The target is a bacterial protein of the YbhB/YbcL family, a group resembling Raf kinase inhibitor protein. The site combines helices, strands and a loop near the amino terminus, with hydrophobic side chains set among charged ones.

Target sequence: MEEASVPSIELASPAFAGGEPIPPRYAKGNENLSPPLEWGMPPARTESFALVCDDPDAPGGTWVHWVIYNIPPDVRSLPEGMPRDAELGDGTRQGKNSWGHLGYDGPSPPSGTHRYYFKLYAVDGMLDLEPGATKKELLEMVEGHLLGRGELMGTYRK

Starting nanobody: QVQLQESGGGLVQAGGSLRLSCAASGRPLSFYAVGWFRQAPGKEREFVTAIRWDGSSTNYADSVKGRFTISRDNAKNTAYLQMNSLKPEDTAVYYCAGDIDIDEGEPSDWKYWGQGTQVTVSS

In silico complex, binder last:
Amino acid sequence: MEEASVPSIELASPAFAGGEPIPPRYAKGNENLSPPLEWGMPPARTESFALVCDDPDAPGGTWVHWVIYNIPPDVRSLPEGMPRDAELGDGTRQGKNSWGHLGYDGPSPPSGTHRYYFKLYAVDGMLDLEPGATKKELLEMVEGHLLGRGELMGTYRK
Amino acid sequence: QVQLQESGGGLVQAGGSLRLSCAASGRPLSFYAVGWFRQAPGKEREFVTAIRWDGSSTNYADSVKGRFTISRDNAKNTAYLQMNSLKPEDTAVYYCAGDIDIDEGEPSDWKYWGQGTQVTVSS
Repeated sequence: MEEASVPSIELASPAFAGGEPIPPRYAKGNENLSPPLEWGMPPARTESFALVCDDPDAPGGTWVHWVIYNIPPDVRSLPEGMPRDAELGDGTRQGKNSWGHLGYDGPSPPSGTHRYYFKLYAVDGMLDLEPGATKKELLEMVEGHLLGRGELMGTYRK
Repeated sequence: QVQLQESGGGLVQAGGSLRLSCAASGRPLSFYAVGWFRQAPGKEREFVTAIRWDGSSTNYADSVKGRFTISRDNAKNTAYLQMNSLKPEDTAVYYCAGDIDIDEGEPSDWKYWGQGTQVTVSS
């Protein structure tokens, strides 16, 4: 019995393997669609998921590309091209990325190859967090409720 | 809330070794990235090293690479800083820090802090 480890949730994309280039279709300069994502079995007490996409390699520090939360506990995937609405019909909410936009904006590195991390959090409740939250506001709420986490990294070069 | 407590500091001769511990209580340390920072007299607190929540990645300041090793034992709810080949310039108060997302960055980016442990390296 592994009592001391945070449960890890497999996070993957059918569009790219972990550590590999993110297809141009998901880049801000192209179609700018969110990539499709899928994940494995969460911890039993999971009541919602949150996900953040960010780039730690940006010149001014970590650049946030996507903030999405209150994803229902029975959801195991997000389709390509998620809408940008602040709140979706199933109760899913979206926050502001570093451009100040709701929803996903894709890679747009000014130079070189950057790493883009999709970070999944399984939490024990629906978060009392209004639509439009920042990554910082989301993670402050997630910390009190965290049950498990997962991560997928892809690269992009302009 | 997680509470962090450092231990293992003390006086050591140059070239010697020390192992610092950072024990967590209140929450599992495995929820957090762990960082070590230090503050010498008259200087600002500076980054030393950090380790991801799952132990999969570490990061070191250039001044300590090859001499210091961060590790974590989540079963014991404790992180460690092994300091080898110590130099007088390593003399400082050493702090451990924790944060759910950050595994590097400025001291102001880290949410939880221990109270510090003094390390003194004599020539």

Residues are numbered sequentially along each chain, not by an antibody scheme. Every structure and outcome here is a computed prediction, untested by experiment.

At the start, the binder's Arg27, Tyr32, Lys111 and Tyr112 converge on target Glu143. In CDR3, Ile100 and Asp101 lie against target Leu139, while in CDR2, Arg52 and Trp53 meet target Glu151 and Arg149. Each design is made from the best so far, called the template, and compared with it.

With proline in place of Phe31 and arginine in place of Tyr112, the binder is predicted to roughly match the template. In CDR1, Pro31 loses contact with target Leu146 but still touches Val6 and keeps the backbone hydrogen bond to Arg149. In CDR3, Arg112 exchanges tyrosine's hydrogen bond and packing for a salt bridge with target Glu143. The template stays.

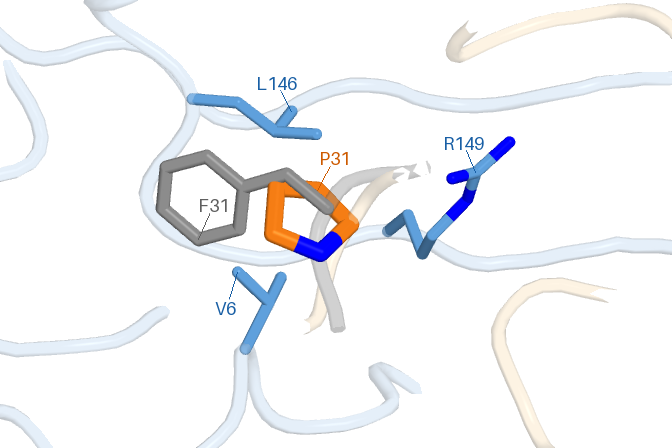
Proline (orange) in place of Phe31 (gray), with target Val6, Leu146 and Arg149 (blue). Each close-up shows one of several predicted models, with close polar atoms joined by dashes; the discussion ignores those that don't recur across predictions.

Tyrosine in place of Ile100 leaves a much weaker predicted binder. Isoleucine rests against target Leu139 and Glu143, with a backbone hydrogen bond to Arg149. The variant cannot be placed reliably on the target, perhaps because this space has no room for a large ring.

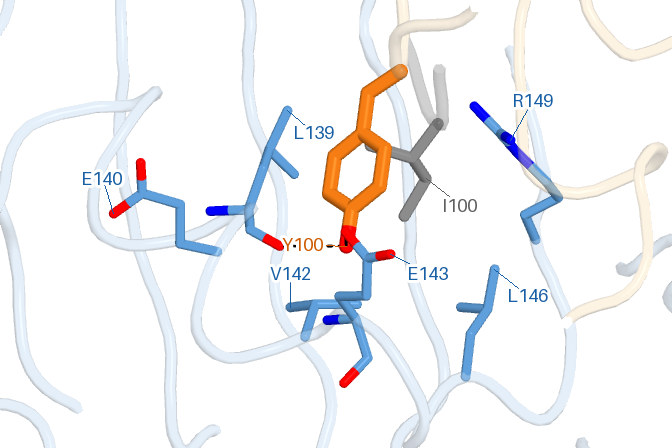
Tyrosine in place of Ile100, with target Leu139, Glu143 and Arg149.

For asparagine in place of Phe31 and glycine in place of Ser56, the computed verdict is little change. Asn31 gives up packing against target Val6 and Leu146 but retains the backbone bond to Arg149, which needs no aromatic ring. Position 56, in CDR2, has no lasting contact either way. The binder shifts, and its Pro28 meets target Glu3, possibly compensating. Neither replacement is kept.

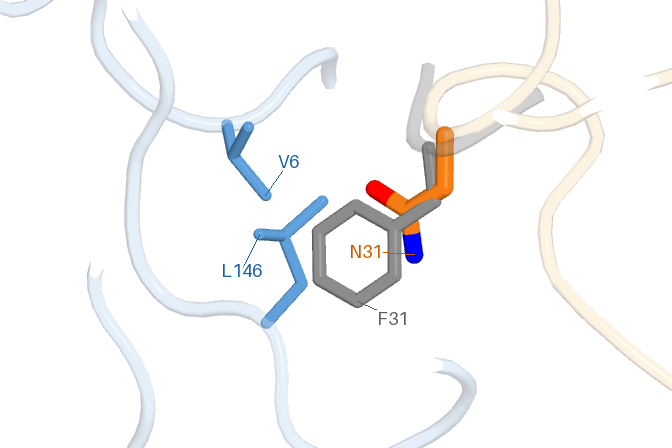
Asparagine in place of Phe31, with target Val6 and Leu146.

Set against the template, a design with glutamine in place of Ser30 and tyrosine in place of Asp101 is predicted to be far weaker. Ser30, in CDR1, hydrogen-bonds to the backbone of target Ala4 and touches Ser5. Asp101 forms salt bridges with target Lys119 and Lys135, despite the target's like-charged Asp54 nearby. No dependable complex emerges; losing the charge is a plausible cause, though either replacement could contribute.

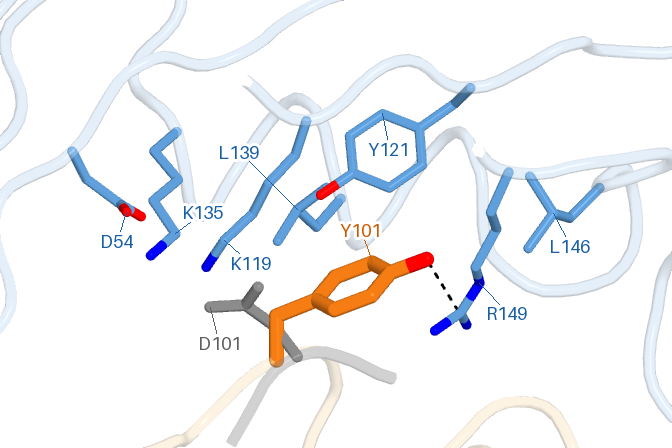
Tyrosine in place of Asp101, with target Asp54, Lys119 and Lys135.

If the binder takes leucine in place of Tyr32 and asparagine in place of Asp101, the template is expected to bind far better. The new contacts are uncertain, but leucine cannot supply Tyr32's hydrogen bond from CDR1 to target Glu143. Asparagine keeps aspartate's approximate shape without the charge that attracts the target's lysines.

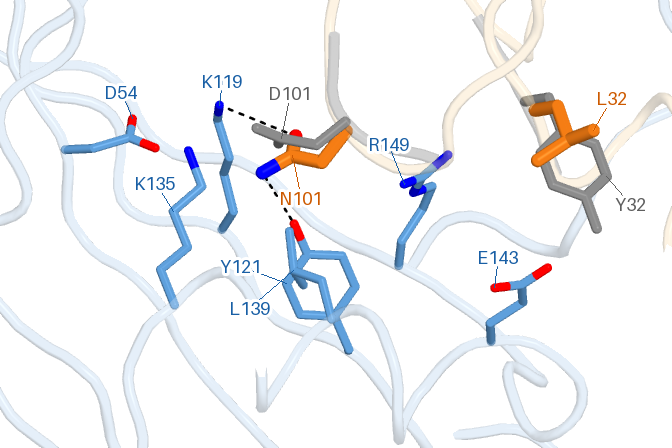
Asparagine in place of Asp101 and leucine in place of Tyr32, with target Lys119, Lys135 and Glu143.

Valine in place of Trp53 leaves predicted binding about equal, and the template is unchanged. Both side chains lean on target Arg149, suggesting that a small hydrophobic group suffices here.

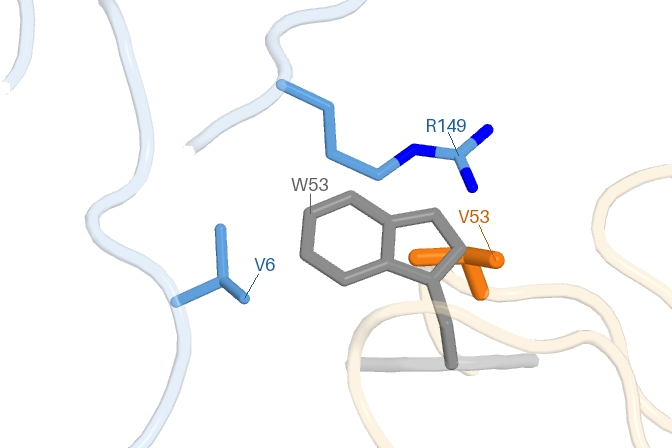
Valine in place of Trp53, with target Val6 and Arg149.

The prediction for leucine in place of Asp101 and isoleucine in place of Tyr112 is strongly detrimental. No trustworthy binding arrangement is found. These nonpolar side chains can reproduce neither the salt bridges to the target's lysines nor the hydrogen bond to its Glu143, and either loss may matter.

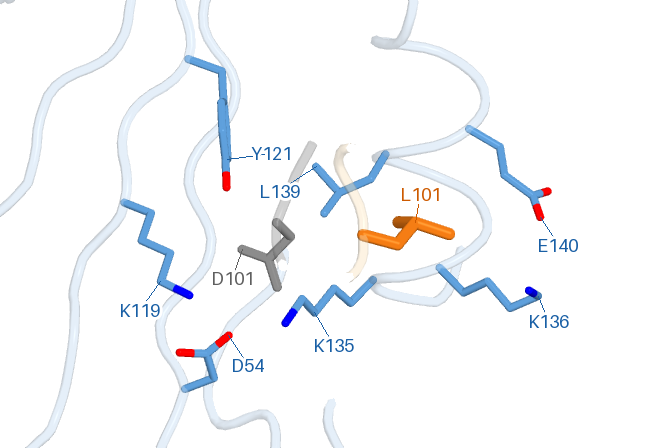
Leucine in place of Asp101, with target Lys119, Lys135 and Leu139.

Compared with the template, leucine in place of Ile100 gives stronger predicted binding. Leucine preserves the contacts with target Leu139, Glu143 and Arg149. Elsewhere, binder Arg27 now nestles against target Glu143, and binder Asn74 hydrogen-bonds to target Ser5. Leucine has isoleucine's size but branches farther from the backbone, which may let the binder seat better. This design becomes the template.

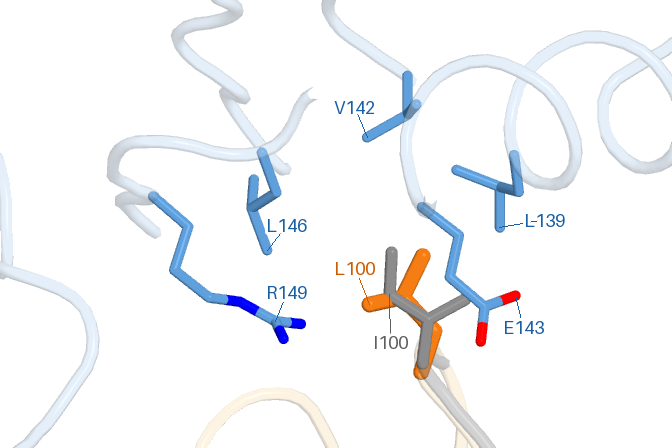
Leucine in place of Ile100, with target Leu139, Glu143 and Arg149.

With tryptophan in place of Tyr32 and tyrosine in place of Asp101, the binder is predicted to fall far behind the template. Its position on the target is unresolved. Extra bulk beside target Glu143 may hurt, but every design lacking Asp101 has fared badly, which casts suspicion on the missing salt bridges.

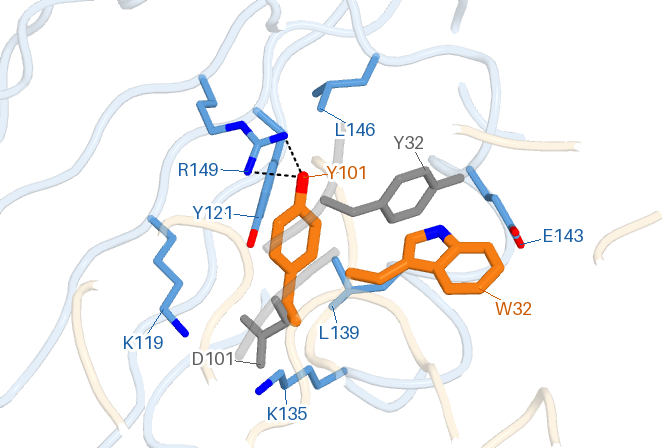
Tyrosine in place of Asp101 and tryptophan in place of Tyr32, with target Lys119, Lys135 and Glu143.

Aspartate in place of Tyr32 and phenylalanine in place of Tyr112 leave a much weaker binder in the prediction, with no reliable fit. Both tyrosine hydroxyls available to target Glu143 disappear, and aspartate may repel that glutamate. Keeping Asp101 is apparently not enough.

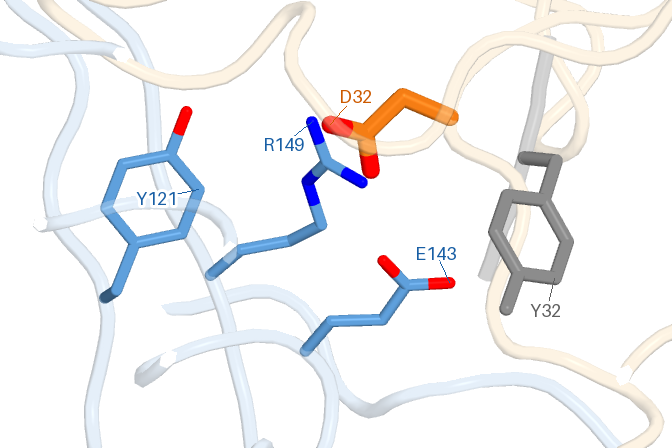
Aspartate in place of Tyr32, overlaid on the template's pose, with target Tyr121, Glu143 and Arg149.

For phenylalanine in place of Arg52 and tryptophan in place of Leu100, the computed verdict is a large loss. The complex cannot be modelled with confidence. Phenylalanine forfeits the salt bridge to target Glu151, while tryptophan, like tyrosine earlier, may crowd the space beside target Leu139 and Glu143.

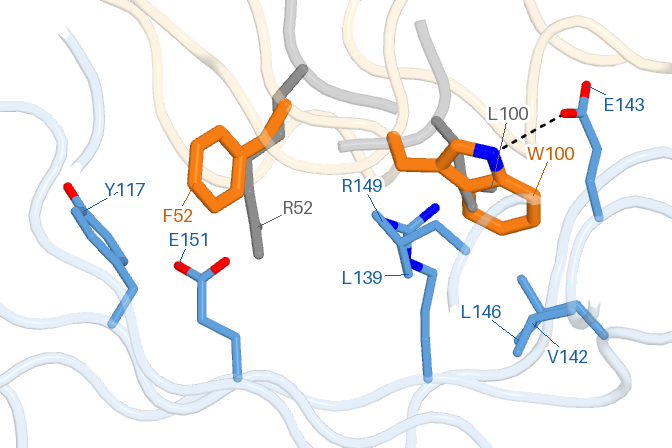
Tryptophan in place of Leu100 and phenylalanine in place of Arg52, with target Leu139, Glu143 and Glu151.

Against the template, a design with tryptophan in place of Ser30 and lysine in place of Arg52 is predicted to be stronger. Position 30 trades target Ser5 for Pro7, whose ring is a good partner for an aromatic face. Lys52 maintains the salt bridge to target Glu151. Binder Phe31 exchanges target Val6 for Leu147, and binder Asn74 loses its hydrogen bond. The new packing may explain the gain, although the replacements are not tested separately. Both enter the template.

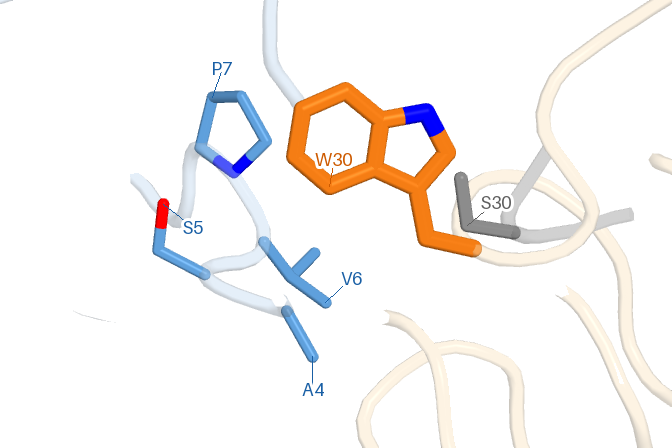
Tryptophan in place of Ser30, with target Ala4, Ser5, Val6 and Pro7.

If the binder takes arginine in place of Lys52 and asparagine in place of Lys111, the template is expected to remain much the better binder. Arg52 still pairs with target Glu151. In CDR3, however, Asn111 loses the salt bridge to target Glu143 and only grazes Lys136, while binder Tyr112 loses its hydrogen bond to that glutamate. These losses seem the likelier cause, despite added packing between binder Asp101 and target Lys135.

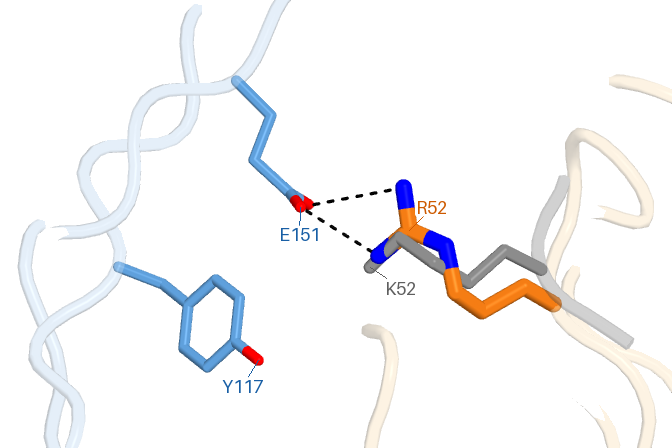
Arginine in place of Lys52, with target Tyr117 and Glu151.

Isoleucine in place of Phe31 and serine in place of Lys52 leave a stronger predicted binder. Ile31 releases target Leu147 but keeps Leu146 and the backbone bond to Arg149. Ser52 makes no persistent contact, so the salt bridge to target Glu151 appears dispensable. Binder Trp30 now reaches target Leu146 and Leu147, and binder Leu100 reaches target Tyr121, suggesting that the smaller side chains allow closer packing elsewhere. Both replacements are carried forward.

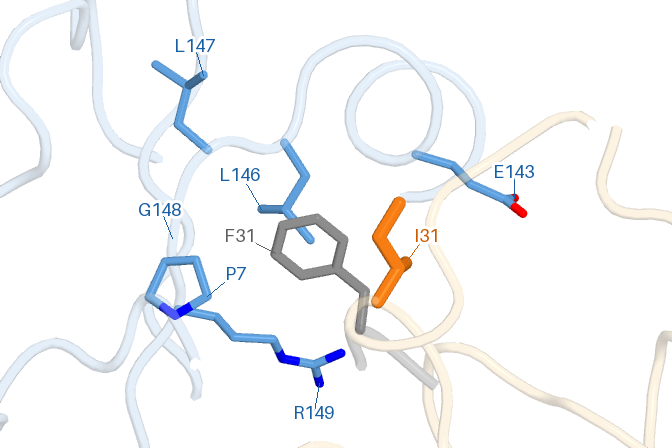
Isoleucine in place of Phe31, with target Leu146, Leu147 and Arg149.

The prediction for leucine in place of Gly105 is detrimental. Neither residue steadily touches the target, yet the neighbouring CDR3 contacts change. Binder Glu104 loses a salt bridge to target Arg115, Leu100 leaves target Tyr121, and Asp101 rests against target Lys119 instead of Leu139. Binder Asp103 meets target Thr62 and approaches the target's like-charged Asp54. Glycine may permit a loop shape that leucine disfavours, and it stays.

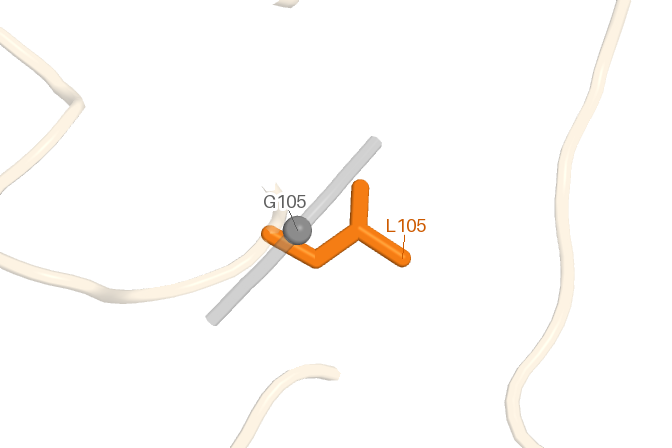
Leucine in place of Gly105, with no target residue near enough to show.

The best design has tryptophan in place of Ser30, isoleucine in place of Phe31, serine in place of Arg52 and leucine in place of Ile100. It is predicted to bind far better than the starting nanobody, with a confidently modelled interface.

Final sequence: QVQLQESGGGLVQAGGSLRLSCAASGRPLWIYAVGWFRQAPGKEREFVTAISWDGSSTNYADSVKGRFTISRDNAKNTAYLQMNSLKPEDTAVYYCAGDLDIDEGEPSDWKYWGQGTQVTVSS

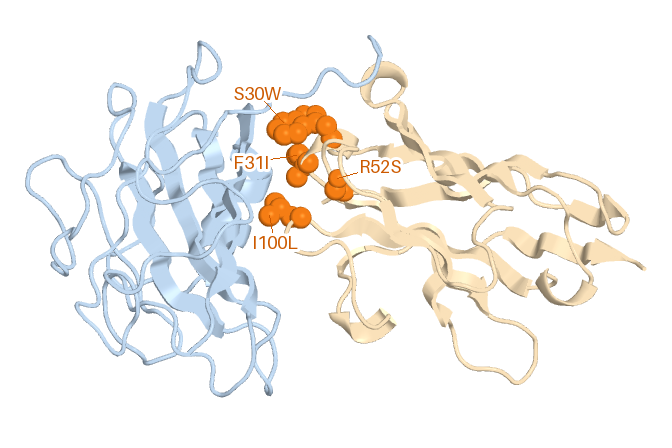
The final complex, with the target pale blue, the binder pale orange and side chains that differ from the start as orange spheres.

The predictions favour a binder that surrounds target Glu143 with positive charges and hydrogen-bond donors, through Arg27, Tyr32, Lys111 and Tyr112, and offers Asp101 to target Lys119 and Lys135. That reading rests on contacts and paired replacements, since none of these residues is changed alone. For packing, they favour leucine at binder position 100, and a large aromatic at 30 beside a smaller residue at 31, letting Trp30 cover target Pro7 and Leu146 through Arg149. Binder positions 31, 52 and 53 accept some variety, with the backbone bonds from 31 and 100 to target Arg149 retained in every improvement. The predictions argue against bulky rings at 100, neutral residues at 101, removing partners of target Glu143, and leucine in place of the flexible Gly105.